Mutating a nanobody against a bacterial MmcQ/YjbR family DNA-binding protein

Target sequence: MNYDSLCKYLEAKPDSRRDMPFGADTLVFKVMGKIFALVAWQADPLTVNLKVDPVEALFLRKQYPAVMAGYHMNKKHWNTVTLDGSIPDAEIQRMIDDSYGLVVKGLSKAQQDRLRMMGWMDDEA

Starting nanobody sequence: QLQLVESGGGLVQAGGSMRLSCAASRNIDYSIMGWHRQAPGKQRELVAKIISDKAYYADSVKGRFTISRDNTKNTVYLQMNSLKVEDTAVYYCAALDFDDAEIYWGQGTQVTVSS

Modelled complex:
Amino acid sequence: MNYDSLCKYLEAKPDSRRDMPFGADTLVFKVMGKIFALVAWQADPLTVNLKVDPVEALFLRKQYPAVMAGYHMNKKHWNTVTLDGSIPDAEIQRMIDDSYGLVVKGLSKAQQDRLRMMGWMDDEA
Amino acid sequence: QLQLVESGGGLVQAGGSMRLSCAASRNIDYSIMGWHRQAPGKQRELVAKIISDKAYYADSVKGRFTISRDNTKNTVYLQMNSLKVEDTAVYYCAALDFDDAEIYWGQGTQVTVSS
Repeated sequence: MNYDSLCKYLEAKPDSRRDMPFGADTLVFKVMGKIFALVAWQADPLTVNLKVDPVEALFLRKQYPAVMAGYHMNKKHWNTVTLDGSIPDAEIQRMIDDSYGLVVKGLSKAQQDRLRMMGWMDDEA
Repeated sequence: QLQLVESGGGLVQAGGSMRLSCAASRNIDYSIMGWHRQAPGKQRELVAKIISDKAYYADSVKGRFTISRDNTKNTVYLQMNSLKVEDTAVYYCAALDFDDAEIYWGQGTQVTVSS
């Protein structure tokens, strides 16, 4: 998964908005103002920081050498995923979907209802 | 919620120095912290940010401004040296907080550099 395909997938999430709140090297993707992905687009290899369930975070770090505790962020709830080709694209997409879903589950009921109208599928999609 | 309160602004002569402080209402260990400024009639611009232990600066302030943080006090500082009239602006503390997945802003502190 390269920069263009990563951004295309992130932008396709319902109501996804990209922003650079702290300059060009901090590309974030938000849903209803909440961050679900941070892309280090100047990194080589490319990395993405994703929200994750704390138990799943530890499992993924054991399973994939390219998955590490979130750099300079809450290590219980964020992983840094290196897109070096070692992780299948489908697995990266699942991690993105899970991050998006975790962030949406923390939104108000009204915000979740609005996202369902925009095509958000709850965990069982 | 994270509250940010700036202090230390005021009037200073060109060539002078000033230190801004930003007190956070809770732990900032896992936040990206920064200083932005907005001059009258201009857009708000990033001045400096600190990610973990690394500082980054706008070209206009490199070598004159220093950002630092003291996580034991939940405080971020901006040391401004060799101040110029063009540094006159309202300075805002900002935090990107990953626990809340939000960006927080202070209310700002005025810095006025007179010739």

The site on this MmcQ/YjbR protein combines strands, carrying residues such as Thr26, Lys34, Ile35, Leu38 and Trp78, with loops that include Pro21, Phe22, Asp25 and the stretch from Tyr71 to Asn74. Both chains are numbered sequentially, without an antibody numbering scheme.

All structures and changes in binding described here are predictions, not measurements. Each mutant is built on and compared with the baseline, the best design so far. Mutations are always in the nanobody, whose binding loops are CDR1, CDR2 and CDR3.

1. Q: What does D100Q/A101L in CDR3 do to the starting design? A: It is computed to be neutral. Removing a charge and enlarging its neighbor leaves the nanobody, like the starting design, without a reliable placement on the target, so there are no contacts to compare.

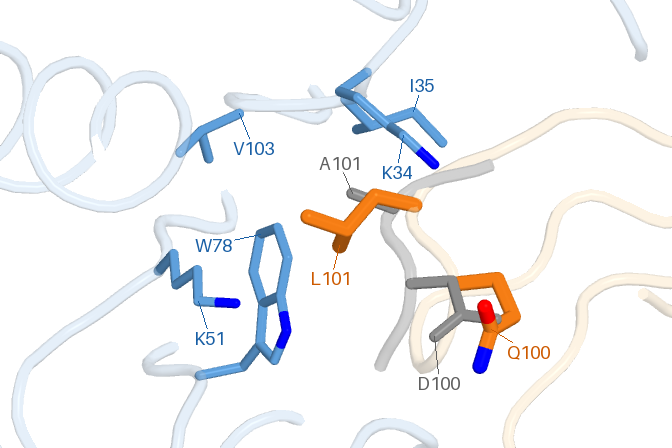
D100Q/A101L, with old side chains in gray, new ones in orange and target residues, including Lys34, Ile35 and Trp78, in blue. The close-ups each come from a single predicted structure, whose polar contacts are dashed; the discussion ignores those that don't recur across predictions.

2. Q: How does D100G fare alone? A: This too is computed to be neutral, and the binding geometry stays uncertain. The acidic side chain seems to matter little at this stage.

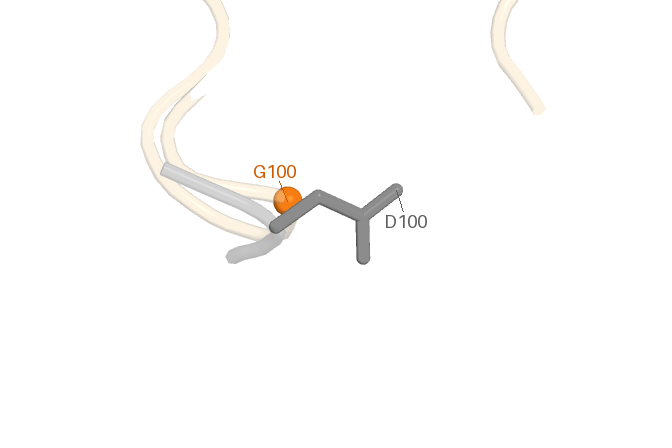
D100G, with no target residue near enough to be drawn.

3. Q: What if I32F/L96F puts aromatic rings in CDR1 and CDR3? A: The pair is computed to be unfavorable. Both positions stay hydrophobic and grow bulkier, but without a dependable complex the cause is unknown.

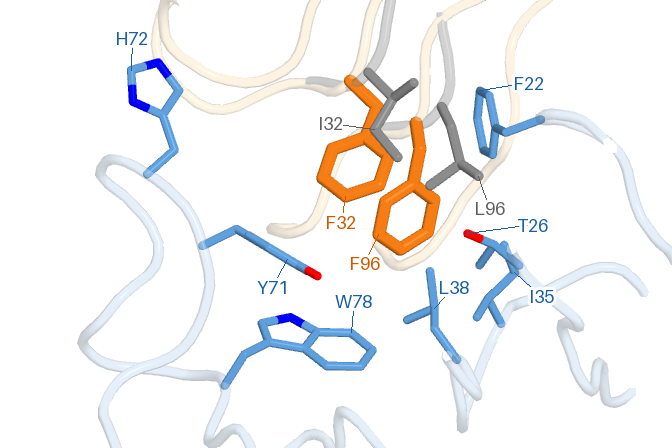
I32F/L96F with target residues including Phe22, Ile35, Leu38 and His72.

4. Q: What comes of I32L/F98I? A: It is computed to be unfavorable. One mutation moves a side-chain branch and the other removes a ring. Placement is still uncertain, and their effects cannot be separated.

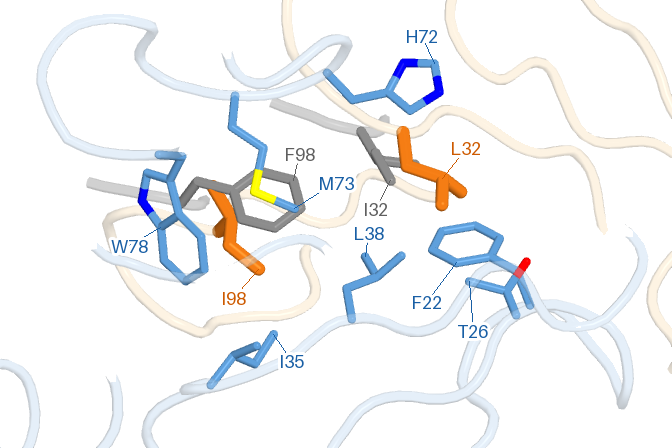
I32L/F98I near target Phe22, Leu38, Met73 and Trp78.

5. Q: How does S52A in CDR2 compare? A: Losing the hydroxyl is computed to be neutral, and no trustworthy interface emerges.

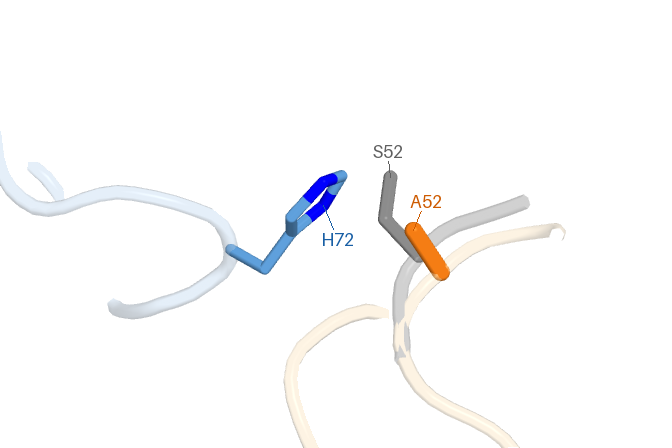
S52A beside target His72.

6. Q: What is the effect of K49Q/F98V? A: The combination is computed to be unfavorable. CDR2 loses a positive charge and CDR3 an aromatic ring, with no reliable contacts to show which matters.

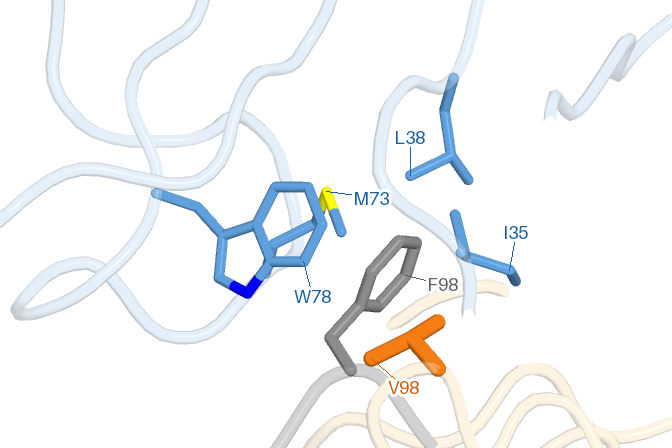
F98V with target Ile35, Leu38, Met73 and Trp78.

7. Q: What happens with Y30S/I32N in CDR1? A: These small polar replacements are computed to be unfavorable. The complex remains too uncertain to explain why, and the starting design is still the baseline.

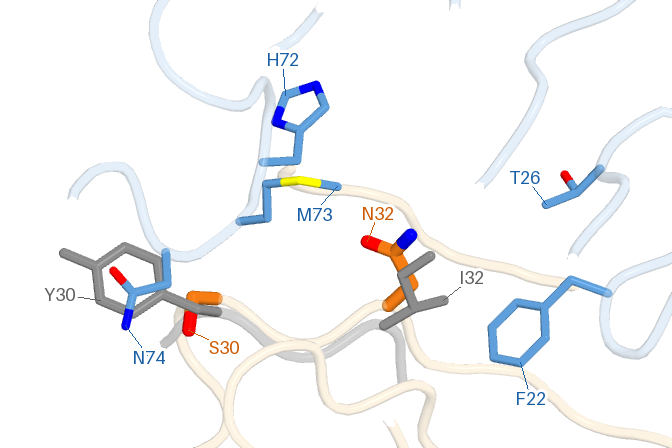
Y30S/I32N near target Phe22, His72, Met73 and Asn74.

8. Q: How does Y30N/A101S fare? A: It is computed to be favorable and becomes the baseline. The nanobody now takes up a well-defined position. Its Asn30 rests against target Met73 and Asn74, while its Ser101 lies against target Ile35, their backbones hydrogen bonded. That bond does not itself require serine, and neither mutation can be credited alone.

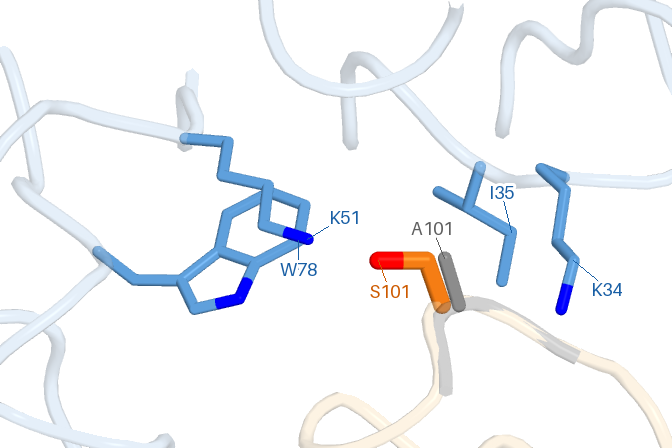
A101S with target Lys34, Ile35, Lys51 and Trp78.

9. Q: What does F98D in CDR3 do? A: It is computed to be strongly unfavorable. Nanobody Phe98 sits against target Leu38, Met73 and Trp78, with a hydrogen bond from its backbone to Trp78. With aspartate, the complex can no longer be reliably modelled. A likely reason is the cost of burying a charge among these largely nonpolar side chains.

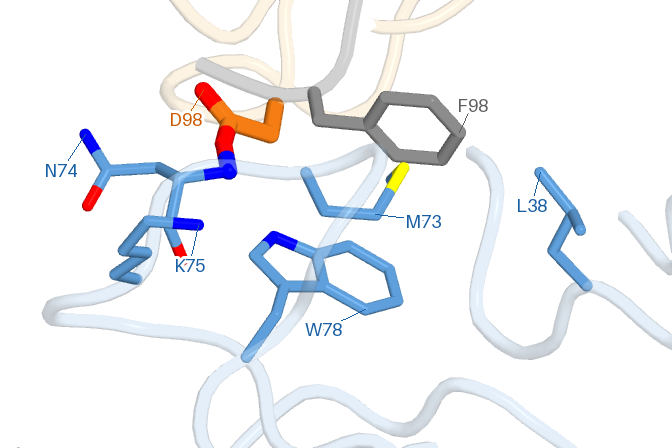
F98D near target Leu38, Met73, Asn74 and Trp78.

10. Q: What about S52G/F98S? A: The pair is computed to be favorable, and both are carried forward. Nanobody Ser98 loses target Leu38 but keeps the contacts with Met73 and Trp78, hydrogen bond included, and adds a bond to the backbone of target Asn74. Nanobody Leu96 now reaches target Leu38, and nanobody Ile103 meets target Ile35. Position 52 gives up its hydrogen bond and most of its contact with target His72. Neither mutation is isolated, but position 98 evidently can do without a ring.

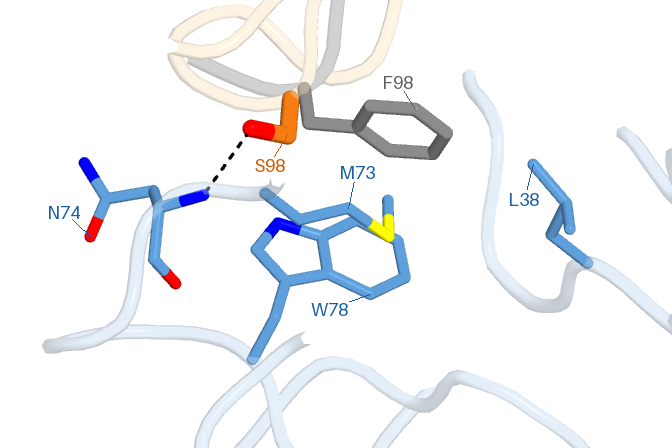
F98S with target Leu38, Met73, Asn74 and Trp78.

11. Q: What follows from I32W in CDR1? A: Tryptophan is computed to be favorable and joins the baseline. Isoleucine contacts only target Phe22, whereas tryptophan also reaches Thr26, Leu38 and His72 and hydrogen bonds to the Tyr71 backbone. Its broad ring and NH donor probably suit this partly polar surface. Nanobody Ile51 gains contact with target Tyr71, although nanobody His36 leaves target Phe22 and nanobody Lys49 loses its hydrogen bond to target Thr26.

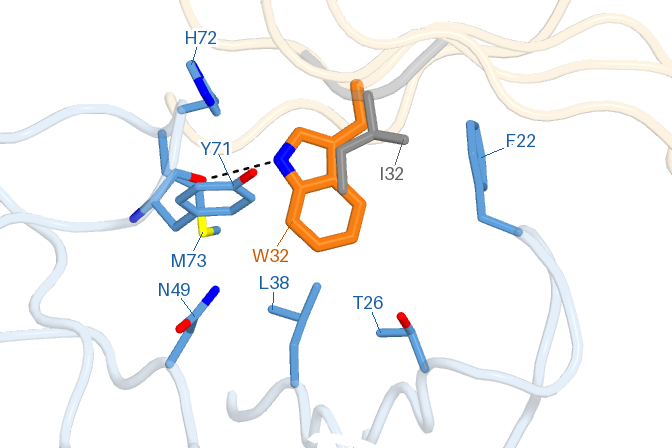
I32W among target residues including Phe22, Thr26, Leu38, Tyr71 and His72.

12. Q: How does N30Y/G52D compare? A: It is computed to be strongly unfavorable. Tyrosine at nanobody position 30 loses target Met73 and Asn74 and only grazes His72, while the new aspartate contacts and hydrogen bonds to that histidine. Nanobody Trp32 switches its bond from the backbone of target Tyr71 to that of His72, and nanobody Ile51 loses Tyr71. Tyrosine may be too bulky for this loop, consistent with mutant 8, though the added charge could also contribute.

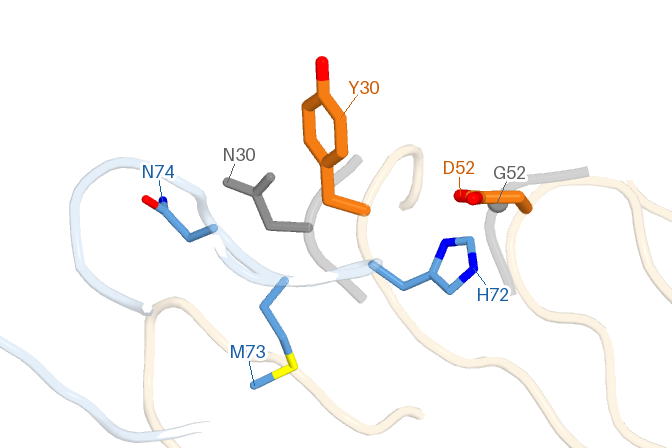
N30Y/G52D with target His72, Met73 and Asn74.

13. Q: What is the effect of M33W/I103Q? A: Together they are computed to be unfavorable. Nanobody position 33 only brushes target Phe22 with either side chain. Glutamine at 103 keeps target Pro21 and hydrogen bonds to target Lys30, but loses Ile35. Nanobody Trp32 adds a bond to the target His72 backbone. The new bonds may not repay the lost hydrophobic contact, or tryptophan may fit poorly at 33.

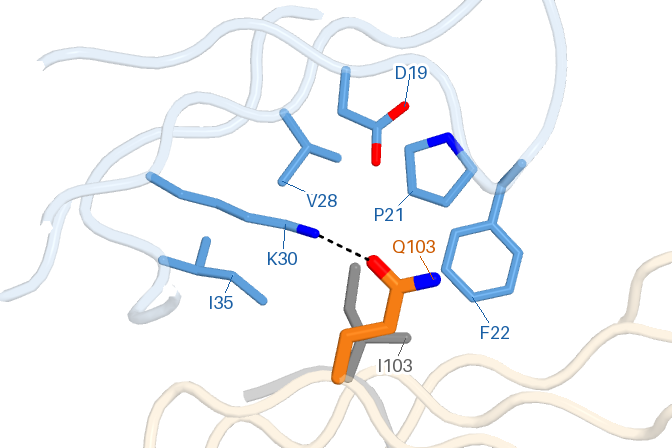
I103Q near target Pro21, Lys30 and Ile35.

14. Q: What happens with S31T/L96M? A: This mutant is computed to be unfavorable. Nanobody position 31 stays at the fringe of target His72. Methionine at 96 retains leucine's contacts with target Phe22, Ile35 and Leu38 and adds Met73, and nanobody Trp32 again bonds to the His72 backbone. These added contacts do not explain the outcome.

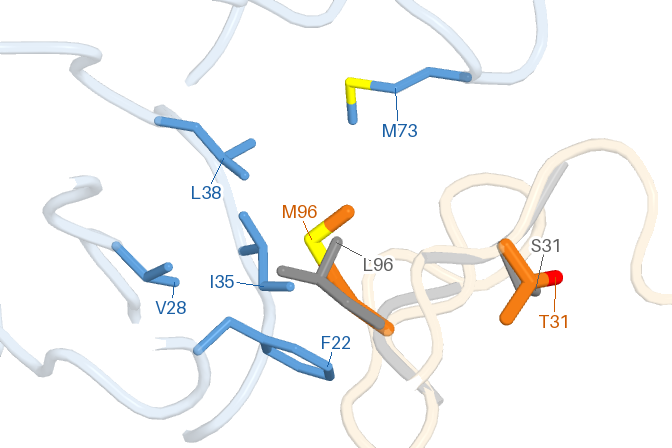
S31T/L96M with target residues including Phe22, Ile35, Leu38 and Met73.

15. Q: What does W32P do? A: Proline is computed to be strongly unfavorable, and the nanobody loses its defined placement. Proline cannot span target Phe22, Thr26, Leu38 and His72 as tryptophan does, or donate a hydrogen bond to Tyr71. That probably accounts for much of the loss, and its constrained backbone may also distort CDR1.

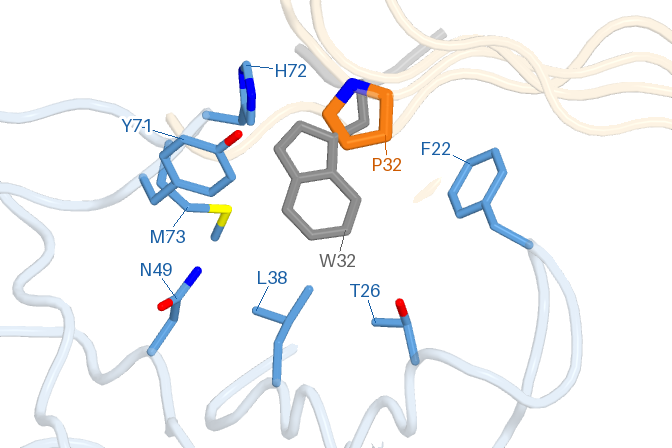
W32P near target Phe22, Thr26, Leu38, Tyr71 and His72.

16. Q: What comes of M33L/A55G? A: The pair is computed to be favorable and is kept. Nanobody position 33 still only skims target Phe22, and position 55 makes no lasting target contact before or after. Nanobody Trp32 gains the bond to the target His72 backbone, but that also appears in mutants 12 to 14, so the contacts leave the gain unexplained.

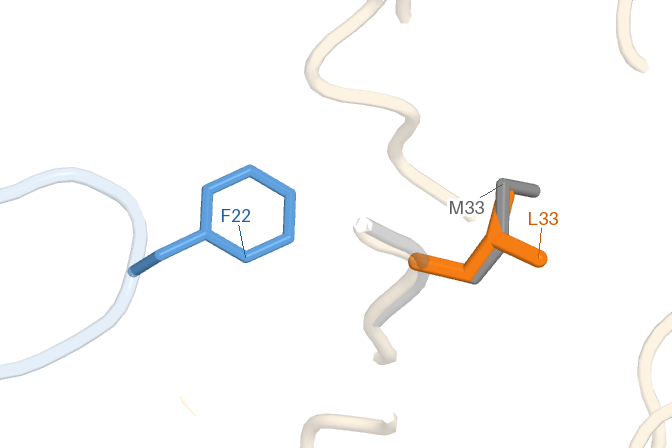
M33L beside target Phe22.

17. Q: How does N30T/I103V fare? A: It is computed to be unfavorable. Threonine at nanobody position 30 preserves the contacts with target Met73 and Asn74. The shorter valine at 103 keeps target Pro21 but loses Ile35, and nanobody Trp32 loses its bond to the target His72 backbone. As in mutant 13, losing Ile35 is a plausible cause, though neither mutant isolates it.

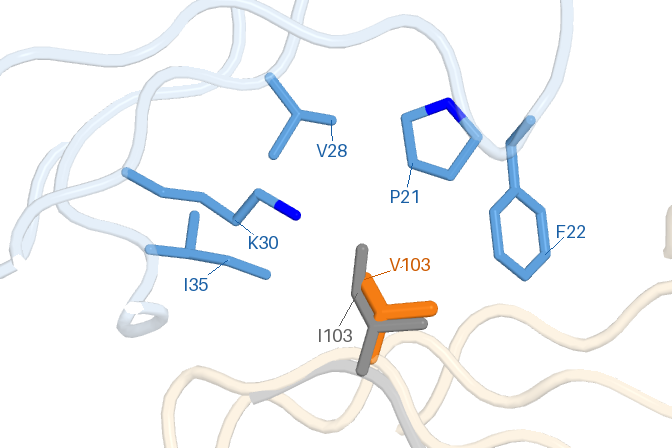
I103V near target Pro21, Val28 and Ile35.

The best design overall is mutant 16, which carries Y30N/I32W/M33L/S52G/A55G/F98S/A101S. It is computed to be far more favorable than the start, with a confidently predicted interface.

Final sequence: QLQLVESGGGLVQAGGSMRLSCAASRNIDNSWLGWHRQAPGKQRELVAKIIGDKGYYADSVKGRFTISRDNTKNTVYLQMNSLKVEDTAVYYCAALDSDDSEIYWGQGTQVTVSS

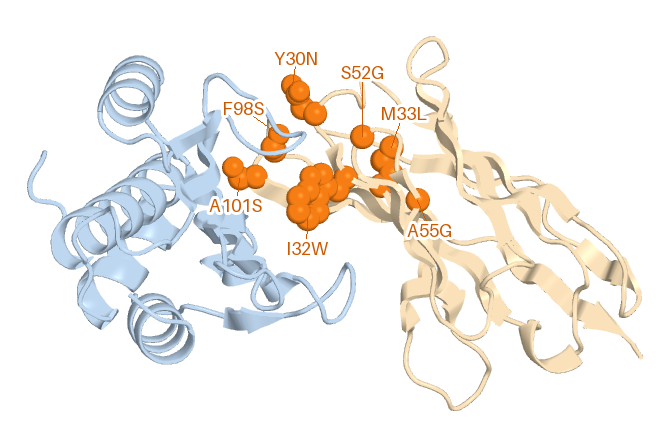
The whole final complex, with the target pale blue, the nanobody pale orange and side chains that differ from the start as orange spheres.

The predictions favor a binder that covers target Phe22, Ile35 and Leu38 with hydrophobic side chains. Tryptophan at nanobody position 32 has the clearest support, combining broad contact with hydrogen bonding to the backbone of target Tyr71 and His72. Nanobody Leu96 touches all three hydrophobic residues, with nanobody Leu46 and Ala94 helping to cover Phe22. Nanobody Ile103 bridges target Pro21 and Ile35, and nanobody Ile51 lies against target Tyr71 and His72.

Around this core, the predictions favor small, uncharged polar residues, although each arrives with a partner mutation: nanobody Asn30 and Ser98 against the target's Met73 and Asn74, and nanobody Ser101 bonding to target Ile35 and Lys51. In the final model, nanobody Lys49 and Glu102 form salt bridges with target Asp25 and Lys34 respectively, while nanobody His36 and Asp99 hydrogen bond to the target's Pro21 backbone and Asn74.

The predictions weigh most heavily against proline at nanobody position 32, aspartate at 98, and tyrosine at 30 combined with aspartate at 52. More tentatively, they disfavor replacements at 103 that give up target Ile35. An extra contact or hydrogen bond alone is no assurance of better predicted binding.